# Shaping a nanobody against ribosomal protein uS17

The target is small ribosomal subunit protein uS17 from Nitrosopumilus maritimus: MTRNIGLKVKEPKRECEDKNCPFHGELAIRGKLFDGKVTGSKAKQTITLQKDAPVYFNKFKRYARGKSSIHAHVPGCIDVESGDNVLTAECRPISKSVSYVVVEVRS

The starting binder is a nanobody (VHH): EVQLVESGGGLVQPGGSLTLSCAASGFTLSRYSMAWYRQAPGKKRELVAYISSSGFTAYMKSVKGRFTISRDNAKNSVYLQMNSLRAEDTAVYYCAAVEIDSDDEYWGQGTLVTVSS

The predicted pose of the binder on its target:
């Protein structure tokens, strides 16, 4: 029932019927990963996560500290809370702003 | 000048080991998520291992327990320890600094690993 997604992750303990689940649905993941801390929820099964990232200032040819954030889909088999650290993987766009899916929660 | 330079590739027998190194110059590696990718002839490039700026790691299942990614921020370098090598590990290995919000992806030129008797 649970599909091999190619990544070594802790597989979810329960099954789901979410078609956008990489483990139990039809969603294929790609090779780009993003890990970050969950800061909020945008919509049903959509979270926002952030991490620090360099910001390049072309005008000054310098790097400064900044934050990167993305919206990611949460499969029905994975529970996520604000403050959790998660790993996401790139997938085809689920919506205009959602092209990553949660594959593992690390707290 | 921004540069990633891979080294450590070569010819190795099945069951053997190699350590790949990737040294960065012109930017501070510690602020980036880093990854090793590989591409065999006629195949798509695939993720092998990932390490975040905070040290969080992820691996493909096919390298589970055989490969280890690590970083040494003081040396501005990332490493891939490859053990128990198999013929299917034969590929050009690329080091990359990978970020979501930037067009600034940095890639090395690749180092060839050949696993053959």
């Amino acid at each position: 029932m649970t599909r091999n997604i190619g990544l070594k992750v802790k597989e979810p303990k329960r099954e789901c019927e979410d078609k956008n689940c990489p483990f139990h649905g039809e969603l294929a993941i790609r090779g780009k990963l993003f890990d970050g801390k969950v800061t909020g929820s945008k919509a049903k099964q959509t979270i926002t996560l952030q991490k620090d990232a360099p910001v390049y200032f072309n005008k000054f040819k310098r790097y400064a500290r900044g934050k990167s954030s993305i919206h990611a889909h949460v499969p029905g088999c994975i529970d996520v809370e604000s403050g959790d650290n998660v790993l996401t993987a790139e997938c085809r766009p689920i919506s205009k702003s959602v092209s990553y899916v949660v594959v593992e929660v690390r707290s | 000048e921004v540069q990633l330079v891979e080294s450590g590739g070569g010819l190795v027998q099945p069951g053997g080991s190699l350590t790949l190194s990737c040294a960065a110059s012109g930017f501070t590696l510690s602020r980036y998520s880093m990854a090793w990718y590989r591409q065999a002839p006629g195949k798509k490039r695939e993720l092998v291992a990932y390490i975040s700026s905070s040290g969080f790691t992820a691996y493909m299942k096919s390298v589970k327990g055989r490969f280890t990614i690590s970083r040494d921020n003081a040396k501005n370098s990332v490493y891939l320890q490859m053990n128990s090598l198999r013929a299917e590990d034969t590929a050009v290995y690329y080091c990359a600094a990978v970020e979501i919000d930037s067009d600034d992806e940095y890639w090395g030129q690749g180092t060839l690993v050949t696993v053959s008797s």

The site lies mostly on the target's strands. At its center, K32, L33, F34 and D35 place hydrophobic side chains between opposite charges, with K51 and the stretch from S68 to I70 nearby. The nanobody's CDR2 loop meets target L33, D35, L87 and R106, CDR3 reaches F34 and I70, and CDR1 rests against P54. Numbering is sequential along each chain and follows no antibody scheme.

All structures and binding effects here come from computation, not experiment. Each candidate makes one or more replacements in the working design, the best one so far.

## The CDR1 edge and its neighboring loops

Does T28P impair binding of this nanobody to the target?

Prediction: No, it improves binding. Neither threonine nor proline at this CDR1 position keeps up a contact with the target, so contacts do not explain the gain. Proline restricts the backbone and may steady the loop. T28P joins the working design.

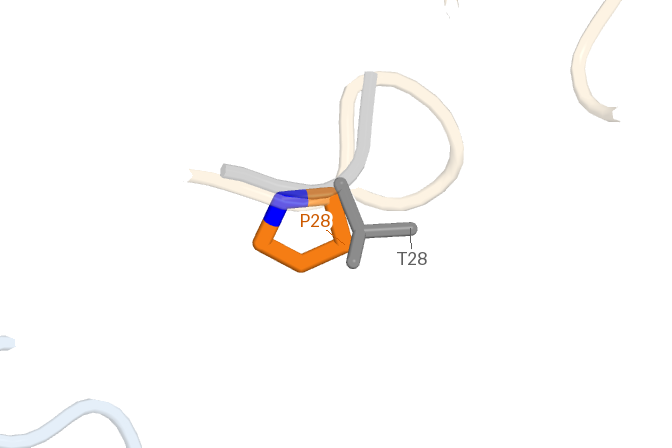
T28P, with no target residue near enough to draw; close-ups show old side chains in gray, new ones in orange and target residues in blue. These views use one predicted model apiece and draw its polar contacts as dashes; the description keeps to bonds found in a majority of the models.

Does E99L improve binding to the target?

Prediction: No, it is roughly neutral. The CDR3 glutamate only grazes target K32, K51 and A53, while leucine hydrogen-bonds to K32 through its backbone. Gains and losses elsewhere may cancel: binder S53 picks up a hydrogen bond to target D52, for example, and binder Y50 loses one to K51. E99 stays.

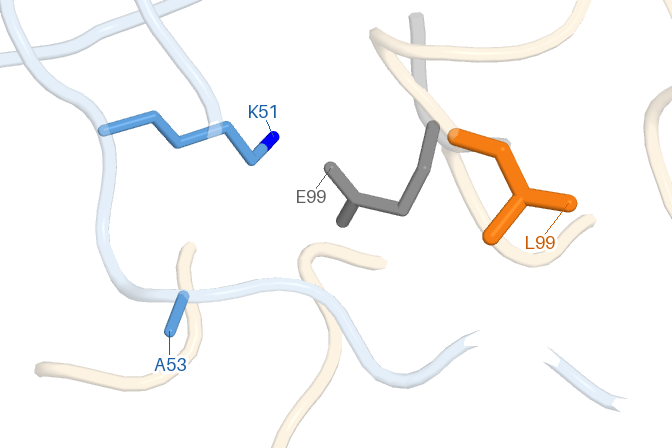
E99L beside target K51 and A53.

Following Y32M+F56D, how does the binder compare with the working design?

Prediction: It binds far worse. In the working design, Y32 of CDR1 rests on target P54, and F56 of CDR2 lies against D35, L87 and R106. The candidate cannot be placed reliably on the target. Trading an aromatic ring for a negative charge beside target D35 is a plausible cause, though the replacements are not tested separately.

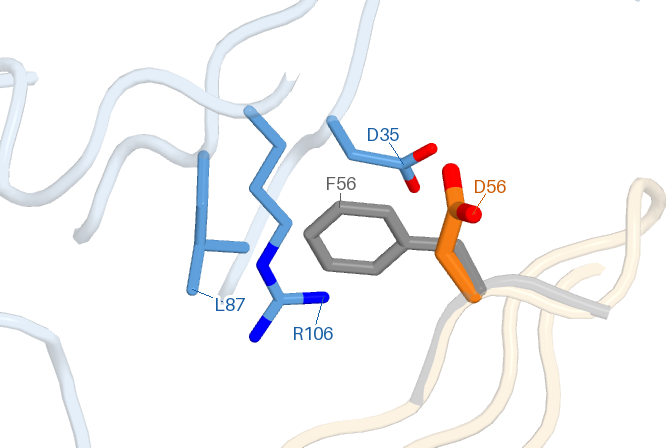
F56D laid onto the earlier pose, with target D35, L87 and R106.

## CDR2 and CDR3 along the central strands

True or false: S52R+D101T would outperform the working design in binding the target.

Prediction: False, it would underperform by a wide margin. Binder S52 sits at the fringe of target D35, and binder D101 hydrogen-bonds to S68. No dependable binding mode emerges once both are replaced. Arginine might seem a natural partner for an aspartate, but it may be too long for the space that serine occupies.

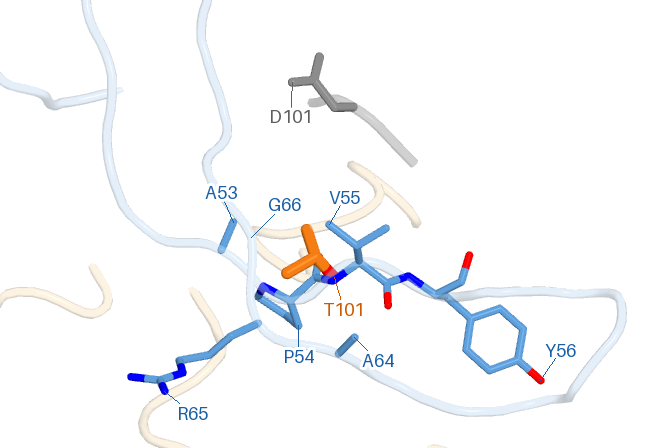
D101T laid onto the earlier pose, with target A53 to Y56 and A64 to G66.

Does S53D+V98W+D101G+S102Y impair binding?

Prediction: No, binding improves. In CDR2, D53 forms a salt bridge with target K51, where serine has no lasting contact. In CDR3, W98 keeps valine's packing against target K32 and adds a hydrogen bond to the L33 backbone. Binder G101 gives up the hydrogen bond to target S68, while Y102 gains one to the target's backbone at P54.

The nanobody also shifts: its S33 and Y50 lose their hydrogen bonds to target K51, and its S52 gains one to D35. An acid facing a lysine and a broad ring over a strand both make chemical sense, but no single replacement can take the credit. All four are carried forward.

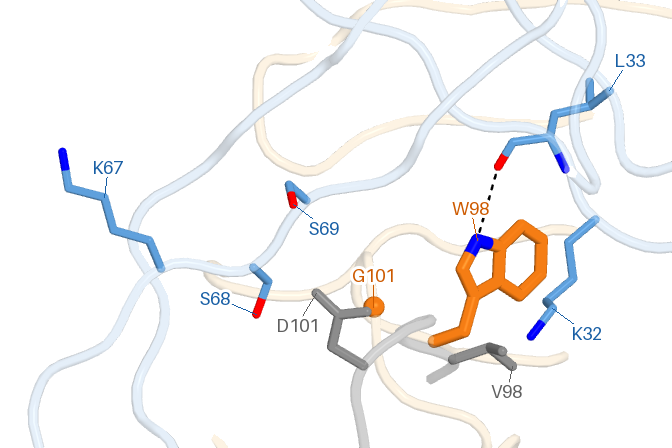
D101G and V98W with target K32, L33, K67, S68 and S69.

Does I100N improve binding to the target?

Prediction: No, it makes binding worse. This CDR3 isoleucine nestles against target F34, K51, S68 and I70, and its backbone hydrogen-bonds to S68. Asparagine keeps only the packing with F34 and K51. A small polar amide is probably a poor cover for this largely hydrophobic patch, and I100 stays.

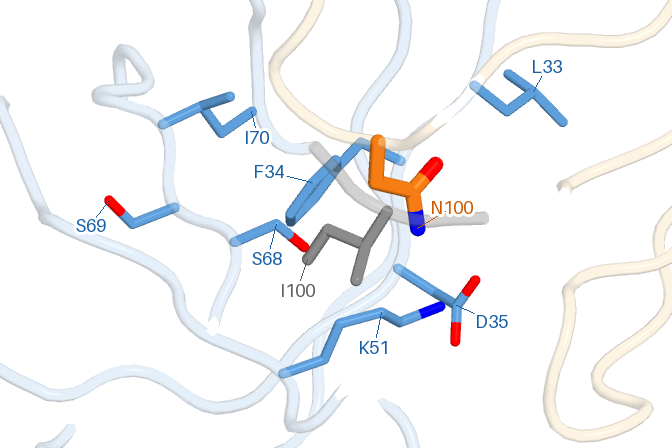
I100N among target residues including F34, K51, S68 and I70.

## CDR1 beside target P54

After R31I, how does binding compare with that of the working design?

Prediction: It is comparable. Both side chains lean on target P54, and isoleucine also reaches Y63. The arginine's charge seems dispensable, yet the added packing brings no clear benefit. The working design is unchanged.

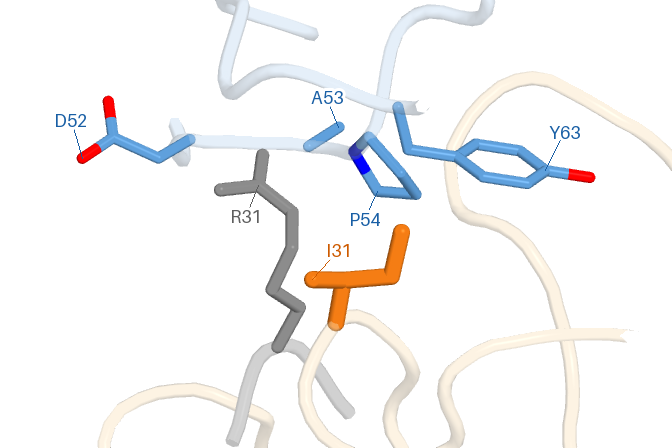
R31I with target D52, A53, P54 and Y63.

## CDR2 around target D35

True or false: Y50H+S52I+F56L+Y102R would bind better than the working design.

Prediction: False, it would bind far worse. Binder Y50, S52 and F56 surround target D35, the first two with hydrogen bonds and the third with its ring, while Y102 bonds to the backbone of target P54. The candidate yields no trustworthy pose. Disturbing the group around D35 is a likely cause, but the blame cannot be divided.

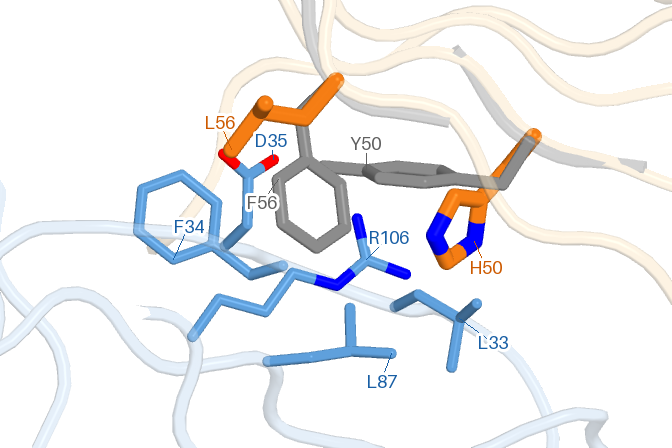
Y50H and F56L laid onto the earlier pose, with target L33, F34, D35, L87 and R106.

Does Y50N alone impair binding?

Prediction: Yes, severely. The tyrosine covers target L33 and hydrogen-bonds to both the side chain and the backbone of D35. With asparagine, the nanobody finds no convincing placement. Asparagine can form hydrogen bonds too, but it presumably lacks the reach and the flat surface to do both of tyrosine's jobs.

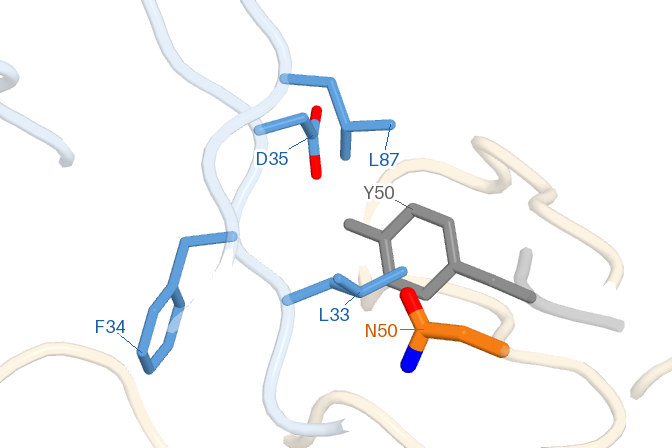
Y50N with target L33, F34, D35 and L87.

Does S52K improve binding?

Prediction: No, it makes binding much worse. Serine hydrogen-bonds to target D35, whereas the lysine candidate has no well-defined position on the target. Since lysine's charge complements D35, size is the likelier problem: there may be room here for only a small side chain.

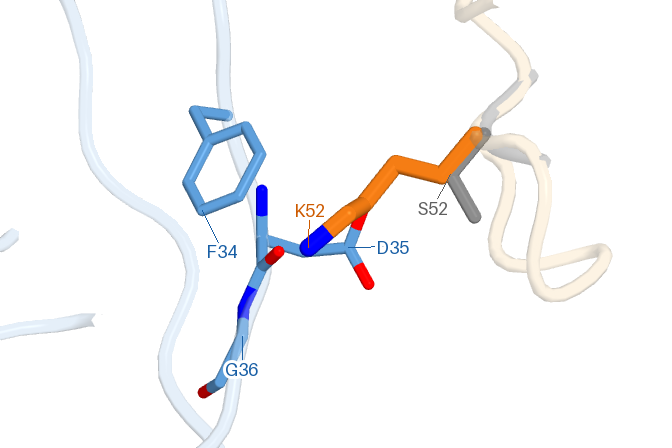
S52K laid onto the earlier pose, with target F34, D35 and G36.

Following Y50T+E99L, how does the binder compare with the working design?

Prediction: It binds far worse. Binder E99 has no stable contact to lose, but Y50 holds target L33 and D35, and the new complex is too uncertain to interpret. Because E99L is neutral in an earlier design and Y50N is damaging alone, suspicion falls on the missing tyrosine. Y50 and S52 remain in the working design.

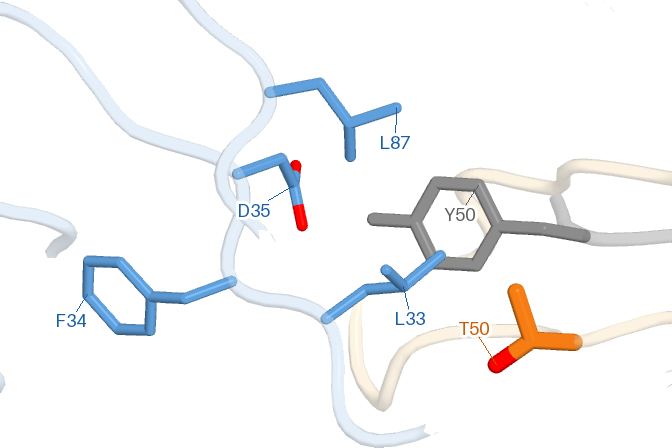
Y50T with target L33, F34, D35 and L87.

## CDR3 over target K32 and F34

True or false: D103E would outperform the working design in binding.

Prediction: False, the two would tie. Either acid at this CDR3 position merely brushes target K32. The longer side chain keeps the same charge and finds no firmer contact, and D103 stays.

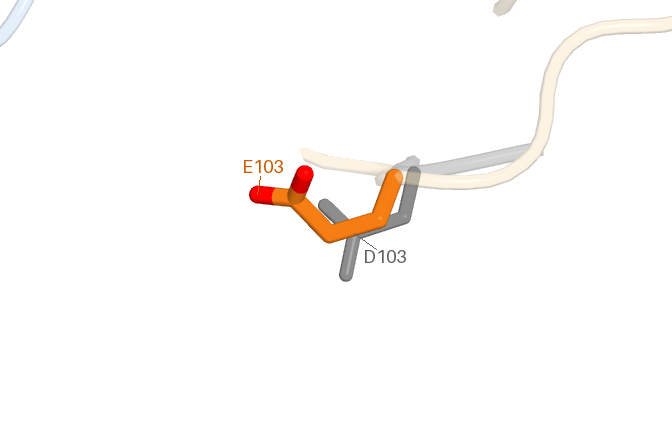
D103E, with no target residue near enough to draw.

Does I100W impair binding to the target?

Prediction: No, binding is left about the same. Tryptophan retains isoleucine's neighbors, target F34, K51, S68 and I70, and spreads to D35, G36, L49 and Q50. The backbones of binder Y102 and D103 gain hydrogen bonds to target K32, while binder K61 loses one to N4. The patch accepts a large ring, but fitting it may carry a cost that offsets the wider contact. The replacement is not kept.

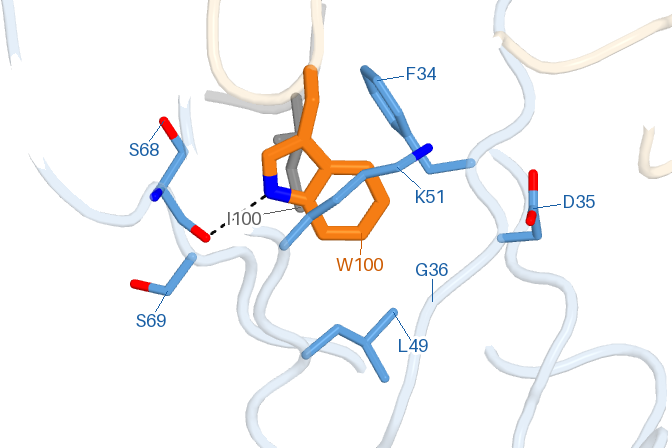
I100W with target F34, D35, G36, L49, K51, S68 and S69.

Does I100F improve binding to the target?

Prediction: Yes. Phenylalanine also holds isoleucine's packing partners and adds target L49, Q50 and S69. Binder Y102 and D103 gain the same backbone bonds to target K32 as they do with tryptophan, so those bonds alone cannot explain the result. The smaller ring probably fits better, covering the hydrophobic patch without pressing on target D35 and G36. F100 enters the working design.

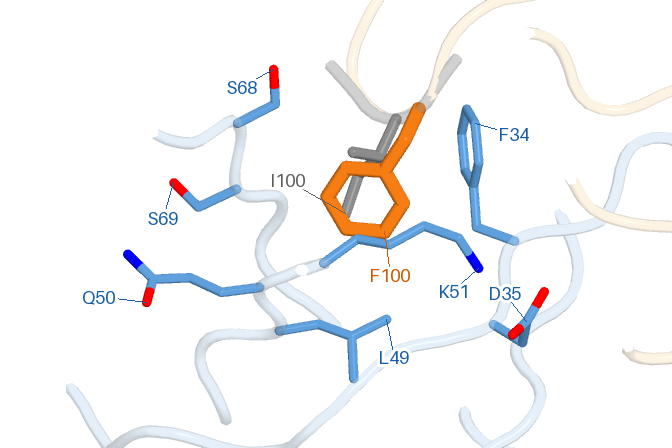
I100F with target F34, D35, L49, Q50, K51, S68 and S69.

## The loops around target D35 and K51

With R31I+S54D, how does the binder compare with the working design?

Prediction: It binds better. By this stage, binder R31 hydrogen-bonds to target Y63 and the P54 backbone and lies against Y56 and Y63. Isoleucine keeps none of this. In CDR2, S54 only skims target D35 and K51, whereas D54 forms a salt bridge with K51.

That bridge comes with a like charge near target D35, and binder S52 loses its hydrogen bond to that residue. The earlier tie for R31I points toward D54 as the source of the gain, but the surrounding design differs, so this remains an inference. Both replacements are carried forward.

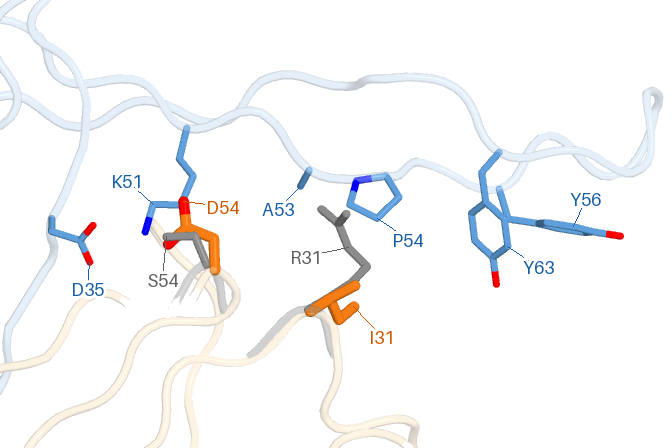
R31I and S54D with target D35, K51, A53, P54, Y56 and Y63.

True or false: S52H+A58L would outperform the working design in binding.

Prediction: False, it would fall far short. Both CDR2 positions go from glancing contact to real packing, H52 against target D35 and L58 against L7, V9 and L87. However, binder F56 comes away from D35, and binder D54 switches its salt bridge from target K51 to R106. The extra bulk seems to displace neighbors from more useful contacts.

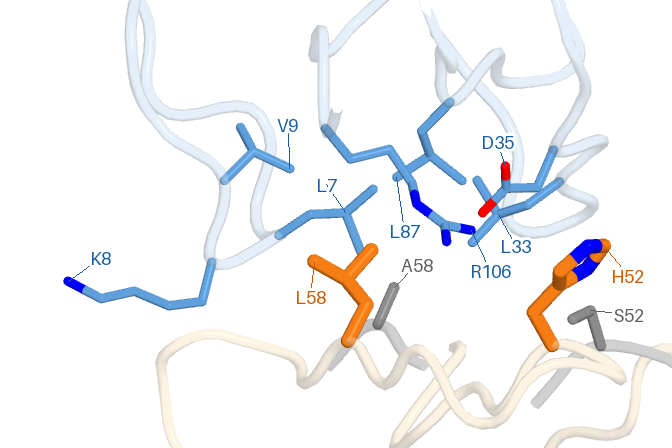
A58L and S52H with target L7, K8, V9, L33, D35, L87 and R106.

Does S52L+D54Y+E99D+E105D impair binding?

Prediction: Yes, binding is greatly impaired. In the working design, D54 pairs with target K51 and E105 of CDR3 pairs with K32, while S52 and E99 make only faint contact. The candidate has no credible pose. It removes one bridging acid, shortens another and enlarges position 52, any of which could contribute.

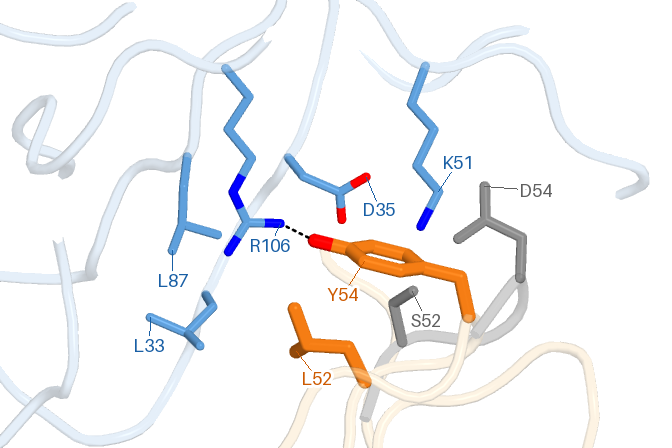
D54Y and S52L with target L33, D35, K51, L87 and R106.

Does I31D+S52L+F56M+E105D improve binding?

Prediction: No, it makes binding far worse. Binder I31 has no regular partner, but F56 covers target D35, L87 and R106, and E105 bridges to K32. The new arrangement cannot be read with confidence. The result fits the pattern of larger residues faring badly at position 52, although the lost ring and the shorter acid may also matter. The working design is unchanged.

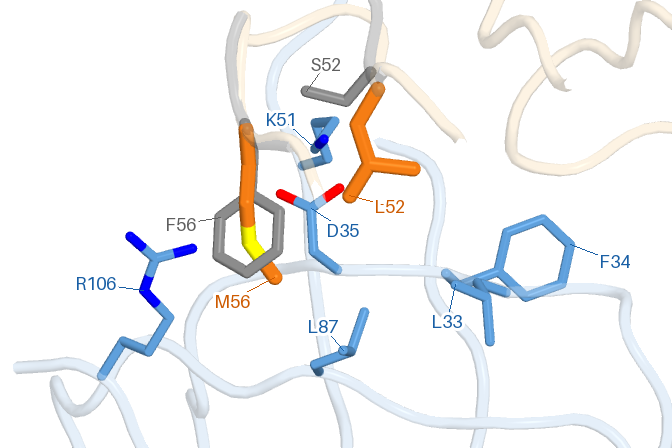
F56M and S52L laid onto the earlier pose, with target L33, F34, D35, K51, L87 and R106.

## The patch at target F34 and I70

Following F100N, how does the binder compare with the working design?

Prediction: It binds far worse. Asparagine still touches target F34 and K51 and makes a backbone hydrogen bond to S68, but the ring's packing against L49, Q50 and S68 to I70 is gone. Binder W98 also loses its hold on target L33 and F34. As with I100N, the patch appears to need hydrophobic bulk, which may support the neighboring tryptophan as well. F100 stays.

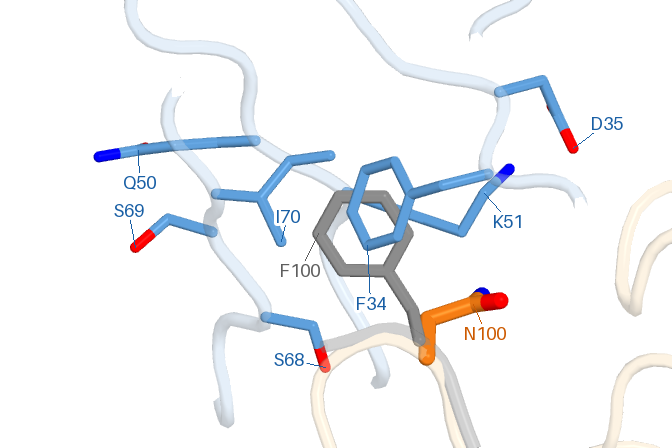
F100N with target F34, D35, Q50, K51, S68, S69 and I70.

## What this target wants from a binder

The best design overall carries T28P+R31I+S53D+S54D+V98W+I100F+D101G+S102Y. It is predicted to bind far better than the starting nanobody, and its interface is modelled with confidence.

Its sequence is: EVQLVESGGGLVQPGGSLTLSCAASGFPLSIYSMAWYRQAPGKKRELVAYISDDGFTAYMKSVKGRFTISRDNAKNSVYLQMNSLRAEDTAVYYCAAWEFGYDDEYWGQGTLVTVSS

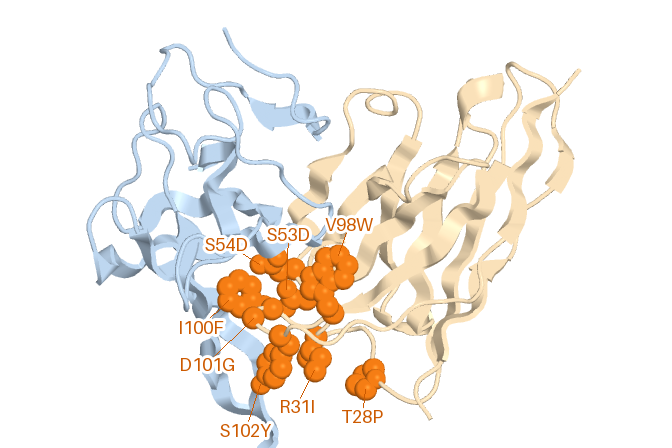
The final complex, with the target in pale blue, the binder in pale orange and side chains that differ from the start as orange spheres.

The predictions favor aromatic side chains over the central strands. The clearest cases are binder Y50, which combines packing on target L33 with a hydrogen bond to D35, and binder F100, which covers the patch around F34, L49 and I70. At position 100, phenylalanine beats isoleucine, while tryptophan only matches isoleucine. Binder F56 and W98 extend this aromatic surface, though neither is tested alone.

They also favor acids facing the target's lysines, with binder D53 and D54 at K51 and binder E105 at K32, although that evidence comes from combined replacements. Proline is preferred at binder position 28 despite having no steady contact. Binder Y59 and K61 make backbone hydrogen bonds to target K8 and G6 in both the starting and final designs, but no candidate tests them.

The changes to avoid, by these predictions, are small polar residues at positions 50 and 100 and bulky ones at position 52, where serine is favored even over a complementary charge. Every candidate that replaces F56 also fares badly. Added contact is a poor guide by itself, since a larger side chain seems to help only where there is room for it.